# Antibody Fv design against ketohydroxyglutarate aldolase

Target, ketohydroxyglutarate aldolase from Pseudonocardiaceae (possibly a single domain): MDKVVVSVADDSLSQLTAVVAALREAGLEVDDVLEALGMVTGSIAPEALGTLKDVPGVADVERQRVLRLPPS

Starting heavy chain (HC) and light chain (LC), each numbered sequentially: VH: QVQLQQSGPELVRPGASVKISCKASGYTFTNYHMNWVKQRPGQGLEWIGWINTYDGDTKYNEKFKGKATLTVDKSSSTAFMQLSSLTSEDSAVYFCATILLRQGFYWGQGTTVTVSS VL: DIVMTQAAFSNPVTLGTSASISCRSSKSLQLIPGMNLLYWYLQRPGQSPQLLIYRASNRASGVPDRFSGSGSGTDFALRISRVEAEDVGVYYCGQLLAEPYTFGTGTKLELK

The predicted pose of the binder on its target:
Amino acid sequence: MDKVVVSVADDSLSQLTAVVAALREAGLEVDDVLEALGMVTGSIAPEALGTLKDVPGVADVERQRVLRLPPS
Amino acid sequence: QVQLQQSGPELVRPGASVKISCKASGYTFTNYHMNWVKQRPGQGLEWIGWINTYDGDTKYNEKFKGKATLTVDKSSSTAFMQLSSLTSEDSAVYFCATILLRQGFYWGQGTTVTVSS
Amino acid sequence: DIVMTQAAFSNPVTLGTSASISCRSSKSLQLIPGMNLLYWYLQRPGQSPQLLIYRASNRASGVPDRFSGSGSGTDFALRISRVEAEDVGVYYCGQLLAEPYTFGTGTKLELK
């Protein structure tokens, strides 16, 4: 499981609840919703990470940053 | 160009109320919460609360519940803060501020409220 | 509430030299590993606060590269290289991790 921060697109911020529900359906285990920043944090299986970027209303997905070997 | 234009200075008596406005331009008003921050000399910056500009939902710092009331007018892209039952402790500069581009507060110019007898 | 601690004054600095301002939080500001919701603002005399650094180490648009932020968890610093006269003012750190959002009491930068 990887920790991620999902940034919600500016034009979808008014629909944050719906975006959060769609993220859960895509496999995100939601930890926090930072409503004022338009950010959703959580954990996701590495193989499902790519599906978060395809969720309508998602602007960006940022994965945790530690010293890690690249996947190969 | 993003601007938060606040209403002018207020001189008011103890016990009165005052309503401060914050007009936004240069971005989509309903996409971002509007925050309010109090600054007294020597007291630094205190977050008062935010209002969701789309649906009107609010969150207050417990310290300011009952003192501040946040509202918006979507048609004019304007946020408001009303301060009630004013005392000398309410004399301060008040800022509206919004978090744009997920980067932190961008601030209005401030509104000075002076409570004097 | 997350308490943000700053010293009230920096050591006075000479124009063109560097200054460092510290900020400590009572709780880790890490949202996820590698992301800390710590922000630096400059309030010049008679002005509103201006965002300098977001998420501990990223310069806001238009901020000169002589400003840099560092730190993680509970300990953060703002470094100003080649201090200029327009850098005089009060520097605030603030956190957006948890409501109520909180700020340090400010550190005044003074020239010798």

All structures and binding effects here are predictions from modelled interfaces, not measurements.

## The central loops and their neighbors

The first variant combines R to W at HC position 102 with Y to M at LC position 101, and the calculation strongly disfavors it relative to the starting design. HC R102 originally lies against target S7 and M39, hydrogen bonds to the backbone of target V8 and forms a salt bridge with target D10. LC Y101 only grazes target A36. The variant cannot be placed reliably, so its contacts are unknown. Tryptophan lacks arginine's charge and flexible reach, a plausible cost, but the two substitutions cannot be separated.

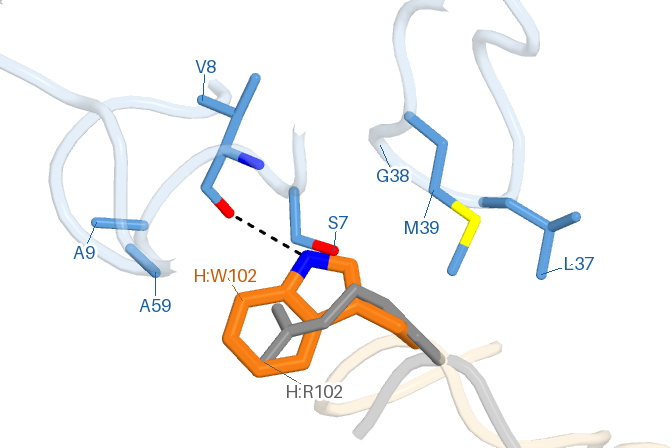
R to W at HC position 102 near target S7, V8 and M39, with the old side chain in gray, the new one in orange and target residues in blue. These views use one predicted model apiece and draw its polar contacts as dashes; the discussion ignores those that don't recur across predictions.

Pairing G to R at LC position 34 with Y to R at LC position 101 is predicted to be very harmful. Both original residues make only marginal contact, LC G34 with target R65 and LC Y101 with target A36. No dependable model of the complex emerges. An arginine beside target R65 could be repelled, and losing glycine could strain the loop, but both explanations are conjecture.

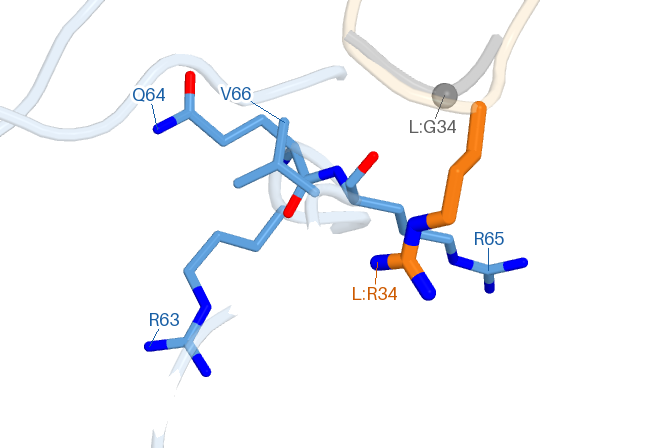
G to R at LC position 34, overlaid on the earlier pose beside target R63, Q64 and R65.

Three substitutions come next: Y to N at HC position 32, P to A at LC position 33 and L to D at LC position 37. The calculation disfavors the set. In the starting design, HC Y32 hydrogen bonds to target D10 and rests on target L13, while LC P33 meets target Q64 and shares a backbone hydrogen bond with target R65. LC L37 brushes target L34 and L37. The new binding geometry is uncertain, though removing an aromatic ring and putting a charge near leucines could both be costly.

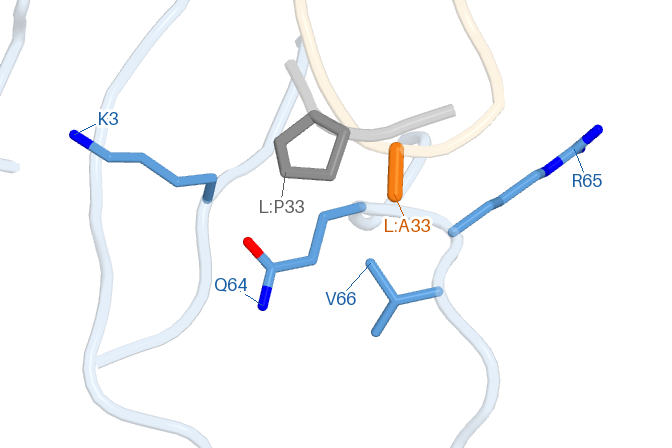
P to A at LC position 33, overlaid on the earlier pose near target K3, Q64 and R65.

A variant with N to D at HC position 52, I to N at HC position 99 and Y to V at LC position 101 is predicted to be very harmful. HC N52 starts out hydrogen bonded to target E35, where an aspartate would bring like charges together. HC I99 gives target L37 a nonpolar partner, which asparagine would not. These are inferences, since the variant's placement is again unresolved. Each replacement of LC Y101 has accompanied a large penalty despite its light touch on target A36, but always alongside other changes. The starting design remains the running best.

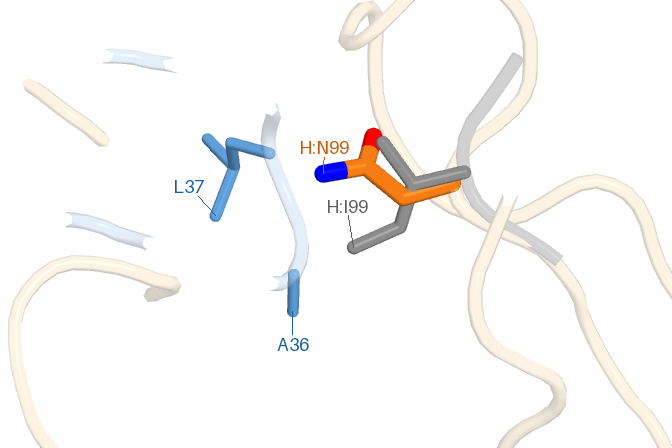
I to N at HC position 99, overlaid on the earlier pose next to target A36 and L37.

## LC CDR1 and the target's strands

On its own, P to F at LC position 33 is strongly favored by the calculation. Proline reaches only target Q64 and the backbone of target R65. Phenylalanine gives up that backbone bond but spreads across target K3, V4, V5, E62, R63 and Q64. A broad ring can cover both valines and the aliphatic stems of polar side chains, which probably contributes to the gain. The binder also moves: HC H33 takes over the hydrogen bond to target E35, and HC N52 now bonds to the backbone of target S14. This variant becomes the running best.

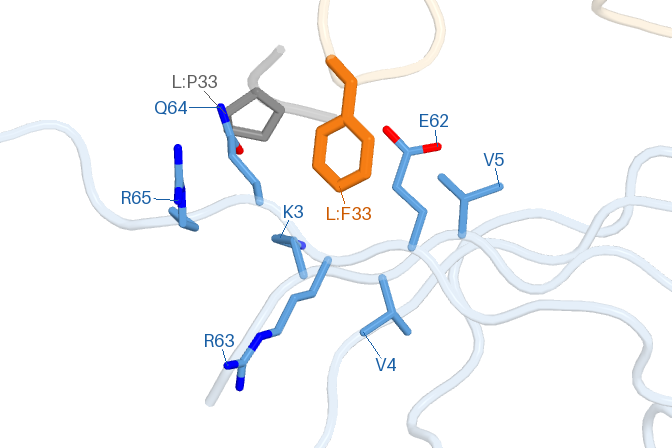
P to F at LC position 33, with target K3 to V5 and E62 to R65.

The next variant carries T to H at HC position 53, R to A at HC position 102 and F to L at LC position 33. The predicted harm is large. HC A102 loses the bonds to target V8 and D10 and only skims target L37 and M39. LC L33 leaves target K3 to V5 for Q64, R65 and L67, recovering the backbone bond to R65. HC H53 finds no consistent partner, where threonine had grazed target S14. As the binder shifts, the hydrogen bonds from HC H33 and N52 disappear and HC D57 approaches the like-charged target E35. Any of these changes could contribute.

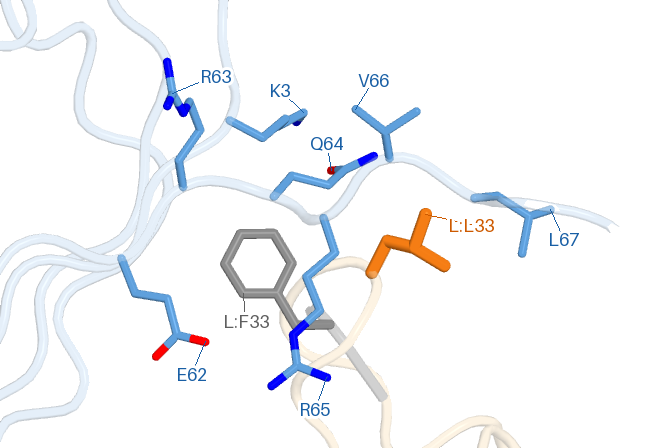
F to L at LC position 33, with target K3, Q64, R65 and L67 among the residues drawn.

Combining L to W at LC position 31 with F to E at LC position 33 is predicted to be helpful. LC L31 lies against target D32, L34 and T41. Tryptophan keeps L34 and T41, extends to target M39 and V40, and hydrogen bonds to target D32. Its indole seems well suited to a largely nonpolar strand surface with an acid at the edge. LC E33, meanwhile, surrenders the phenylalanine's broad patch and just reaches target L67, and LC Y101 loses a hydrogen bond to the backbone of target A36. The contacts point to tryptophan as the source of the gain, although it is not tested alone. Both substitutions enter the running best.

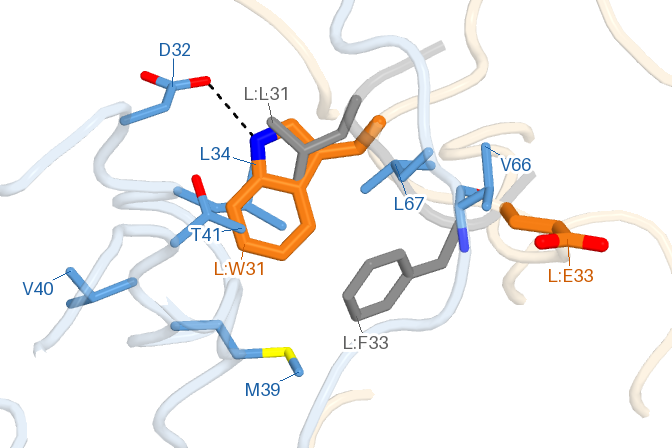
L to W at LC position 31 and F to E at LC position 33, with target D32, L34, M39, T41 and L67.

## HC CDR3 and the two CDR1 loops

The calculation strongly disfavors R to G at HC position 102 as a lone substitution. In the running best, the arginine lies along target S7 and M39, pairs with target D10, and hydrogen bonds to the backbones of target V8, L37 and G38. Glycine retains only a faint contact with M39, and the binder adopts a different pose. This isolates the arginine's importance and suggests that its long, hydrogen-bonding side chain holds the antibody in register.

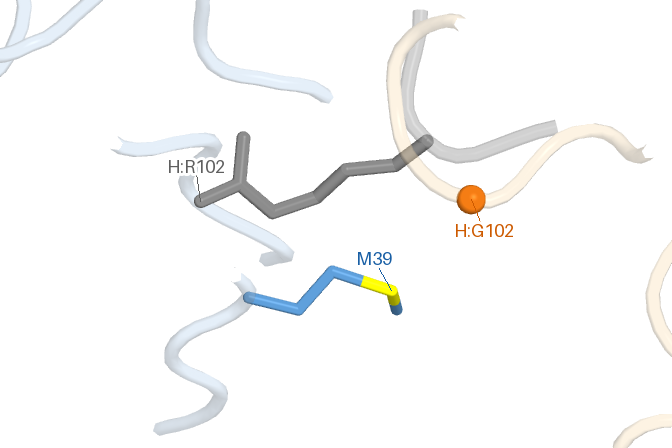
R to G at HC position 102 near target M39, with the earlier binder overlaid on the new pose.

Together, N to Y at HC position 31, L to Q at HC position 101 and Y to F at LC position 39 are favored by the calculation. HC Y31 touches target D10 and D11 as the asparagine did, but without its backbone hydrogen bond to target S14. HC position 101 has no persistent target contact before or after, and LC position 39 loses a slight one with target L37. The contacts do not explain the gain. All three substitutions are carried into the running best.

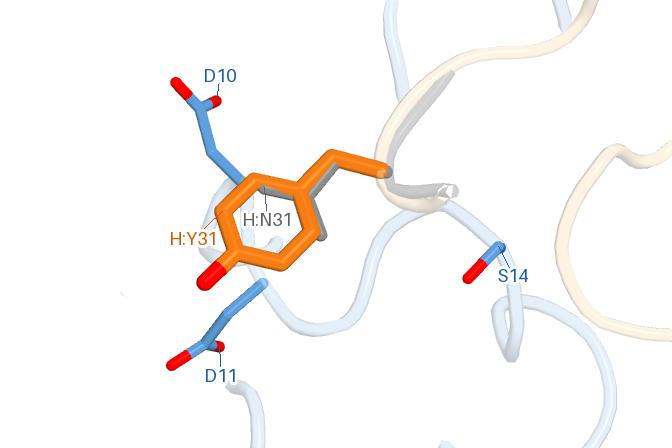
N to Y at HC position 31, beside target D10, D11 and S14.

Changing Y to V at HC position 32 and N to G at HC position 52 is predicted to be very harmful. HC V32 still meets target L13, but loses the tyrosine's packing and hydrogen bond with target D10. HC G52 no longer bonds to the backbone of target S14 and scarcely reaches that residue. HC T30 also lets go of S14. New backbone bonds, from HC Y31 to target L13 and S14 and from HC T53 to S14, apparently do not make up for the lost side chains.

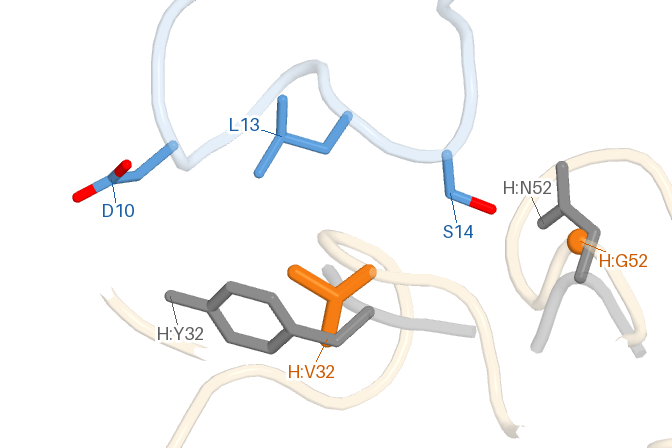
Y to V at HC position 32 and N to G at HC position 52, with target D10, L13 and S14.

The calculation disfavors a variant with Y to H at HC position 32, W to L at LC position 31 and L to F at LC position 97. HC H32 falls short of the tyrosine's grip, making only weak contact with target D10 and L13. LC L31 touches target V5, L34 and T41, but gives up M39, V40 and the hydrogen bond to D32. LC position 97 remains at the fringe of target L34. HC T30 and N52 also release target S14, while HC H33 gains packing against target E35 and A36. Shrinking the two aromatic hydrogen-bond donors is the likeliest cost.

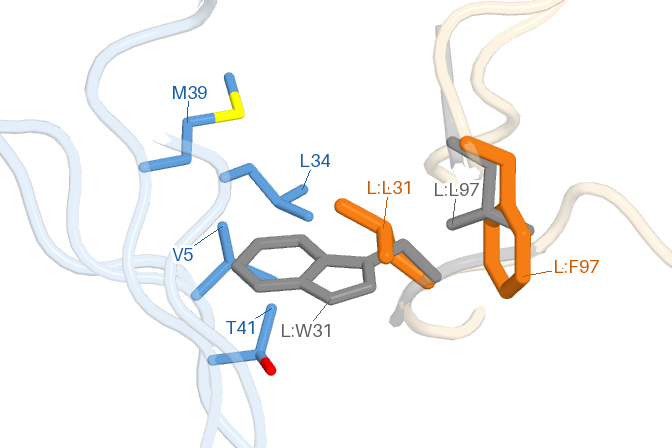
W to L at LC position 31 and L to F at LC position 97 near target V5, L34, M39 and T41, with the earlier binder overlaid on the new pose.

Another variant joins R to G at HC position 102, W to I at LC position 31 and I to L at LC position 32, and it is strongly disfavored. HC R102, which in this running best makes its backbone bonds without the salt bridge to target D10, gives way to a glycine that merely brushes target L37. LC I31 trades the tryptophan's whole patch for target V5. The binder shifts and loses bonds to target S14, although LC L32 extends from target V5 to K3, E62, R63 and Q64. The glycine is already very harmful alone in the predictions, so little can be concluded about the LC substitutions.

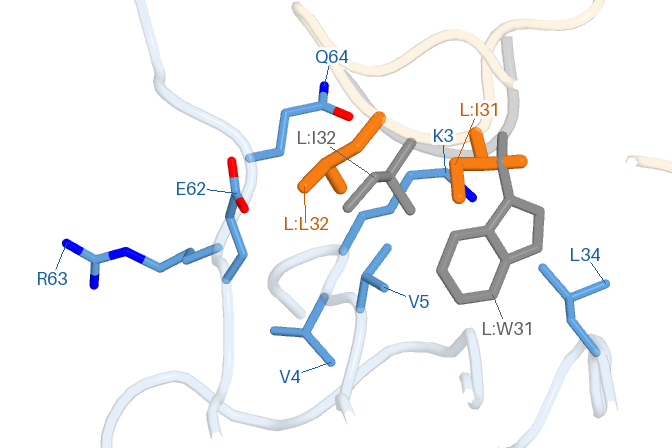
I to L at LC position 32 and W to I at LC position 31 near target V5, L34 and E62 to Q64, with the earlier binder overlaid on the new pose.

## HC CDR2 and the loops around target S14 and E35

By itself, N to K at HC position 52 is predicted to be harmful. Asparagine nestles against target S14 and hydrogen bonds to its backbone. Lysine only grazes S14 and forms no salt bridge with the nearby target E35. HC T30 loses its bond to S14 and HC Y54 leaves target Q15, despite some added packing by LC W31 and I32. A compact amide appears to fit here better than a long charged chain.

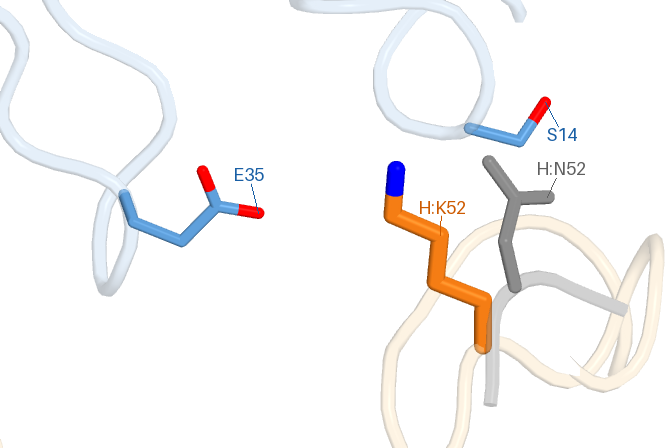
N to K at HC position 52, with target S14 and E35.

The pair Y to D at HC position 54 and L to V at LC position 96 is predicted to be harmless, with no real gain either. HC D54 stays against target S14 and replaces the tyrosine's packing against target Q15 with a hydrogen bond. LC V96 touches target A36 as leucine did, though LC L37 loses contact with target L37. The changes may be individually mild or may offset each other. Neither is carried forward.

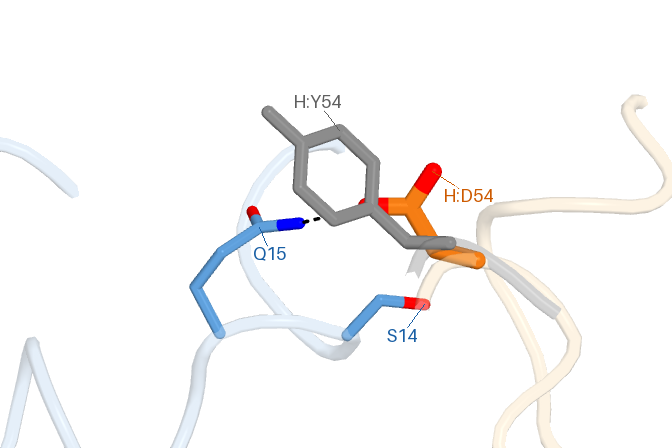
Y to D at HC position 54, beside target S14 and Q15.

With N to R at HC position 52 and L to F at LC position 37, the variant is disfavored by the calculation. HC R52 forms a salt bridge with target E35 but abandons target S14. LC F37 meets target L34 and L37 just as leucine did. The binder shifts, adding packing from HC H33 and I99 along target E35 to L37. It loses the HC T30 bond to S14, the HC Y54 contact with target Q15 and the HC R102 bond to the backbone of target L37. The salt bridge seems a poor exchange for this network, although the phenylalanine may share the cost.

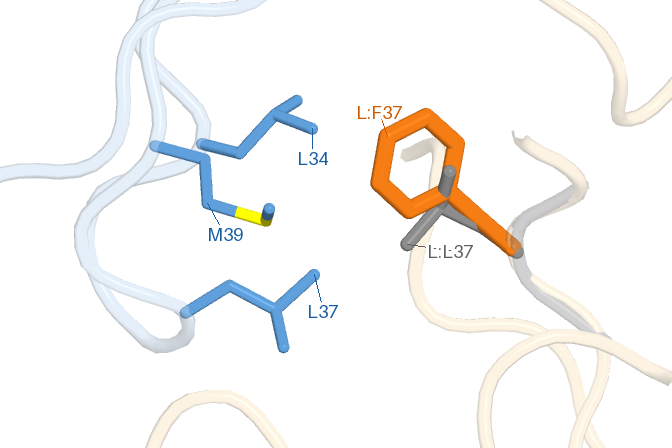
L to F at LC position 37 near target L34, L37 and M39, with the earlier binder overlaid on the new pose.

Substituting I to D at HC position 99 and R to K at HC position 102 is predicted to be very harmful. In the running best, HC I99 rests on target A36, and HC R102 bonds to the backbones of target V8, L37 and G38. The variant has no trustworthy binding geometry. Lysine keeps the charge but lacks the branched guanidinium that can bridge backbone carbonyls, and aspartate puts a charge at a nonpolar contact. Either could account for the result.

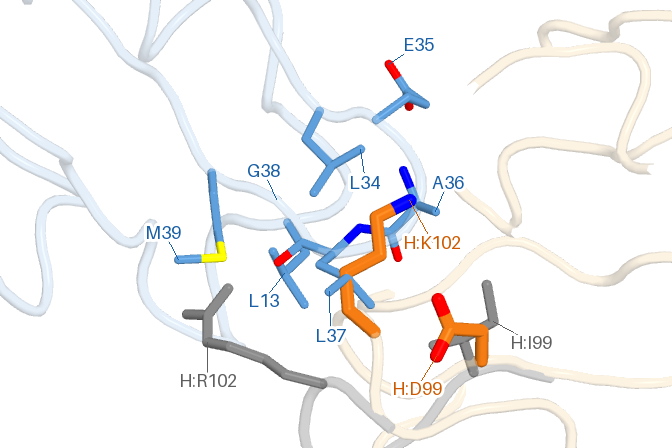
R to K at HC position 102 and I to D at HC position 99, overlaid on the earlier pose near target A36, L37, G38 and M39.

## The complete interface

The overall best design differs from the start by N to Y at HC position 31, L to Q at HC position 101, L to W at LC position 31, P to E at LC position 33 and Y to F at LC position 39. The calculation strongly favors it over the starting design and places it on the target with confidence.

Final sequences: VH: QVQLQQSGPELVRPGASVKISCKASGYTFTYYHMNWVKQRPGQGLEWIGWINTYDGDTKYNEKFKGKATLTVDKSSSTAFMQLSSLTSEDSAVYFCATILQRQGFYWGQGTTVTVSS VL: DIVMTQAAFSNPVTLGTSASISCRSSKSLQWIEGMNLLFWYLQRPGQSPQLLIYRASNRASGVPDRFSGSGSGTDFALRISRVEAEDVGVYYCGQLLAEPYTFGTGTKLELK

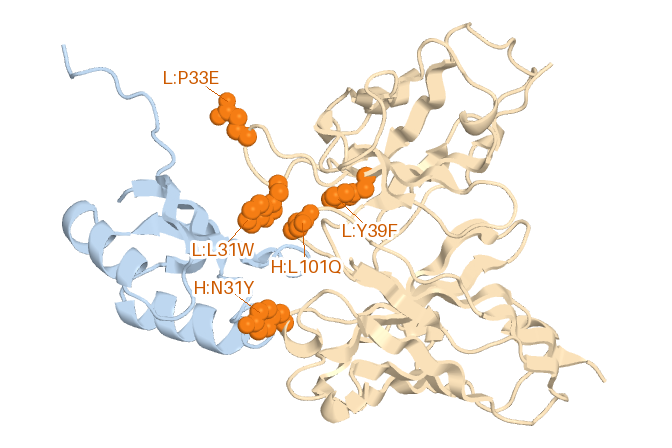
The whole final complex, with the target in pale blue, the binder in pale orange and side chains that differ from the start as orange spheres.

## What this target wants from a binder

The predictions most clearly favor arginine at HC position 102, lying along target S7 and M39 and bonding to the backbones of target V8, L37 and G38. They also favor a compact, neutral amide at HC position 52 for target S14. With more doubt, because they change only in combinations, they favor tryptophan at LC position 31 for target D32, L34 and M39 to T41, and tyrosine at HC position 32 for target D10 and L13.

Around these anchors, the favored design has HC H33 hydrogen bonding to target E35 and HC Y31 against target D10 and D11. Nonpolar or aromatic side chains at HC position 99 and LC positions 37, 96 and 101 cover target L34, A36 and L37. Phenylalanine at LC position 33 gives a large predicted gain over proline, but it remains untested alongside LC W31. HC position 54 and LC position 96 appear to allow some variation.

The predictions argue against replacing HC R102, shrinking the aromatic anchors, or giving up target S14 to reach for a salt bridge with target E35. They also suggest caution in replacing LC Y101 or putting polar side chains at HC position 99 and LC position 37.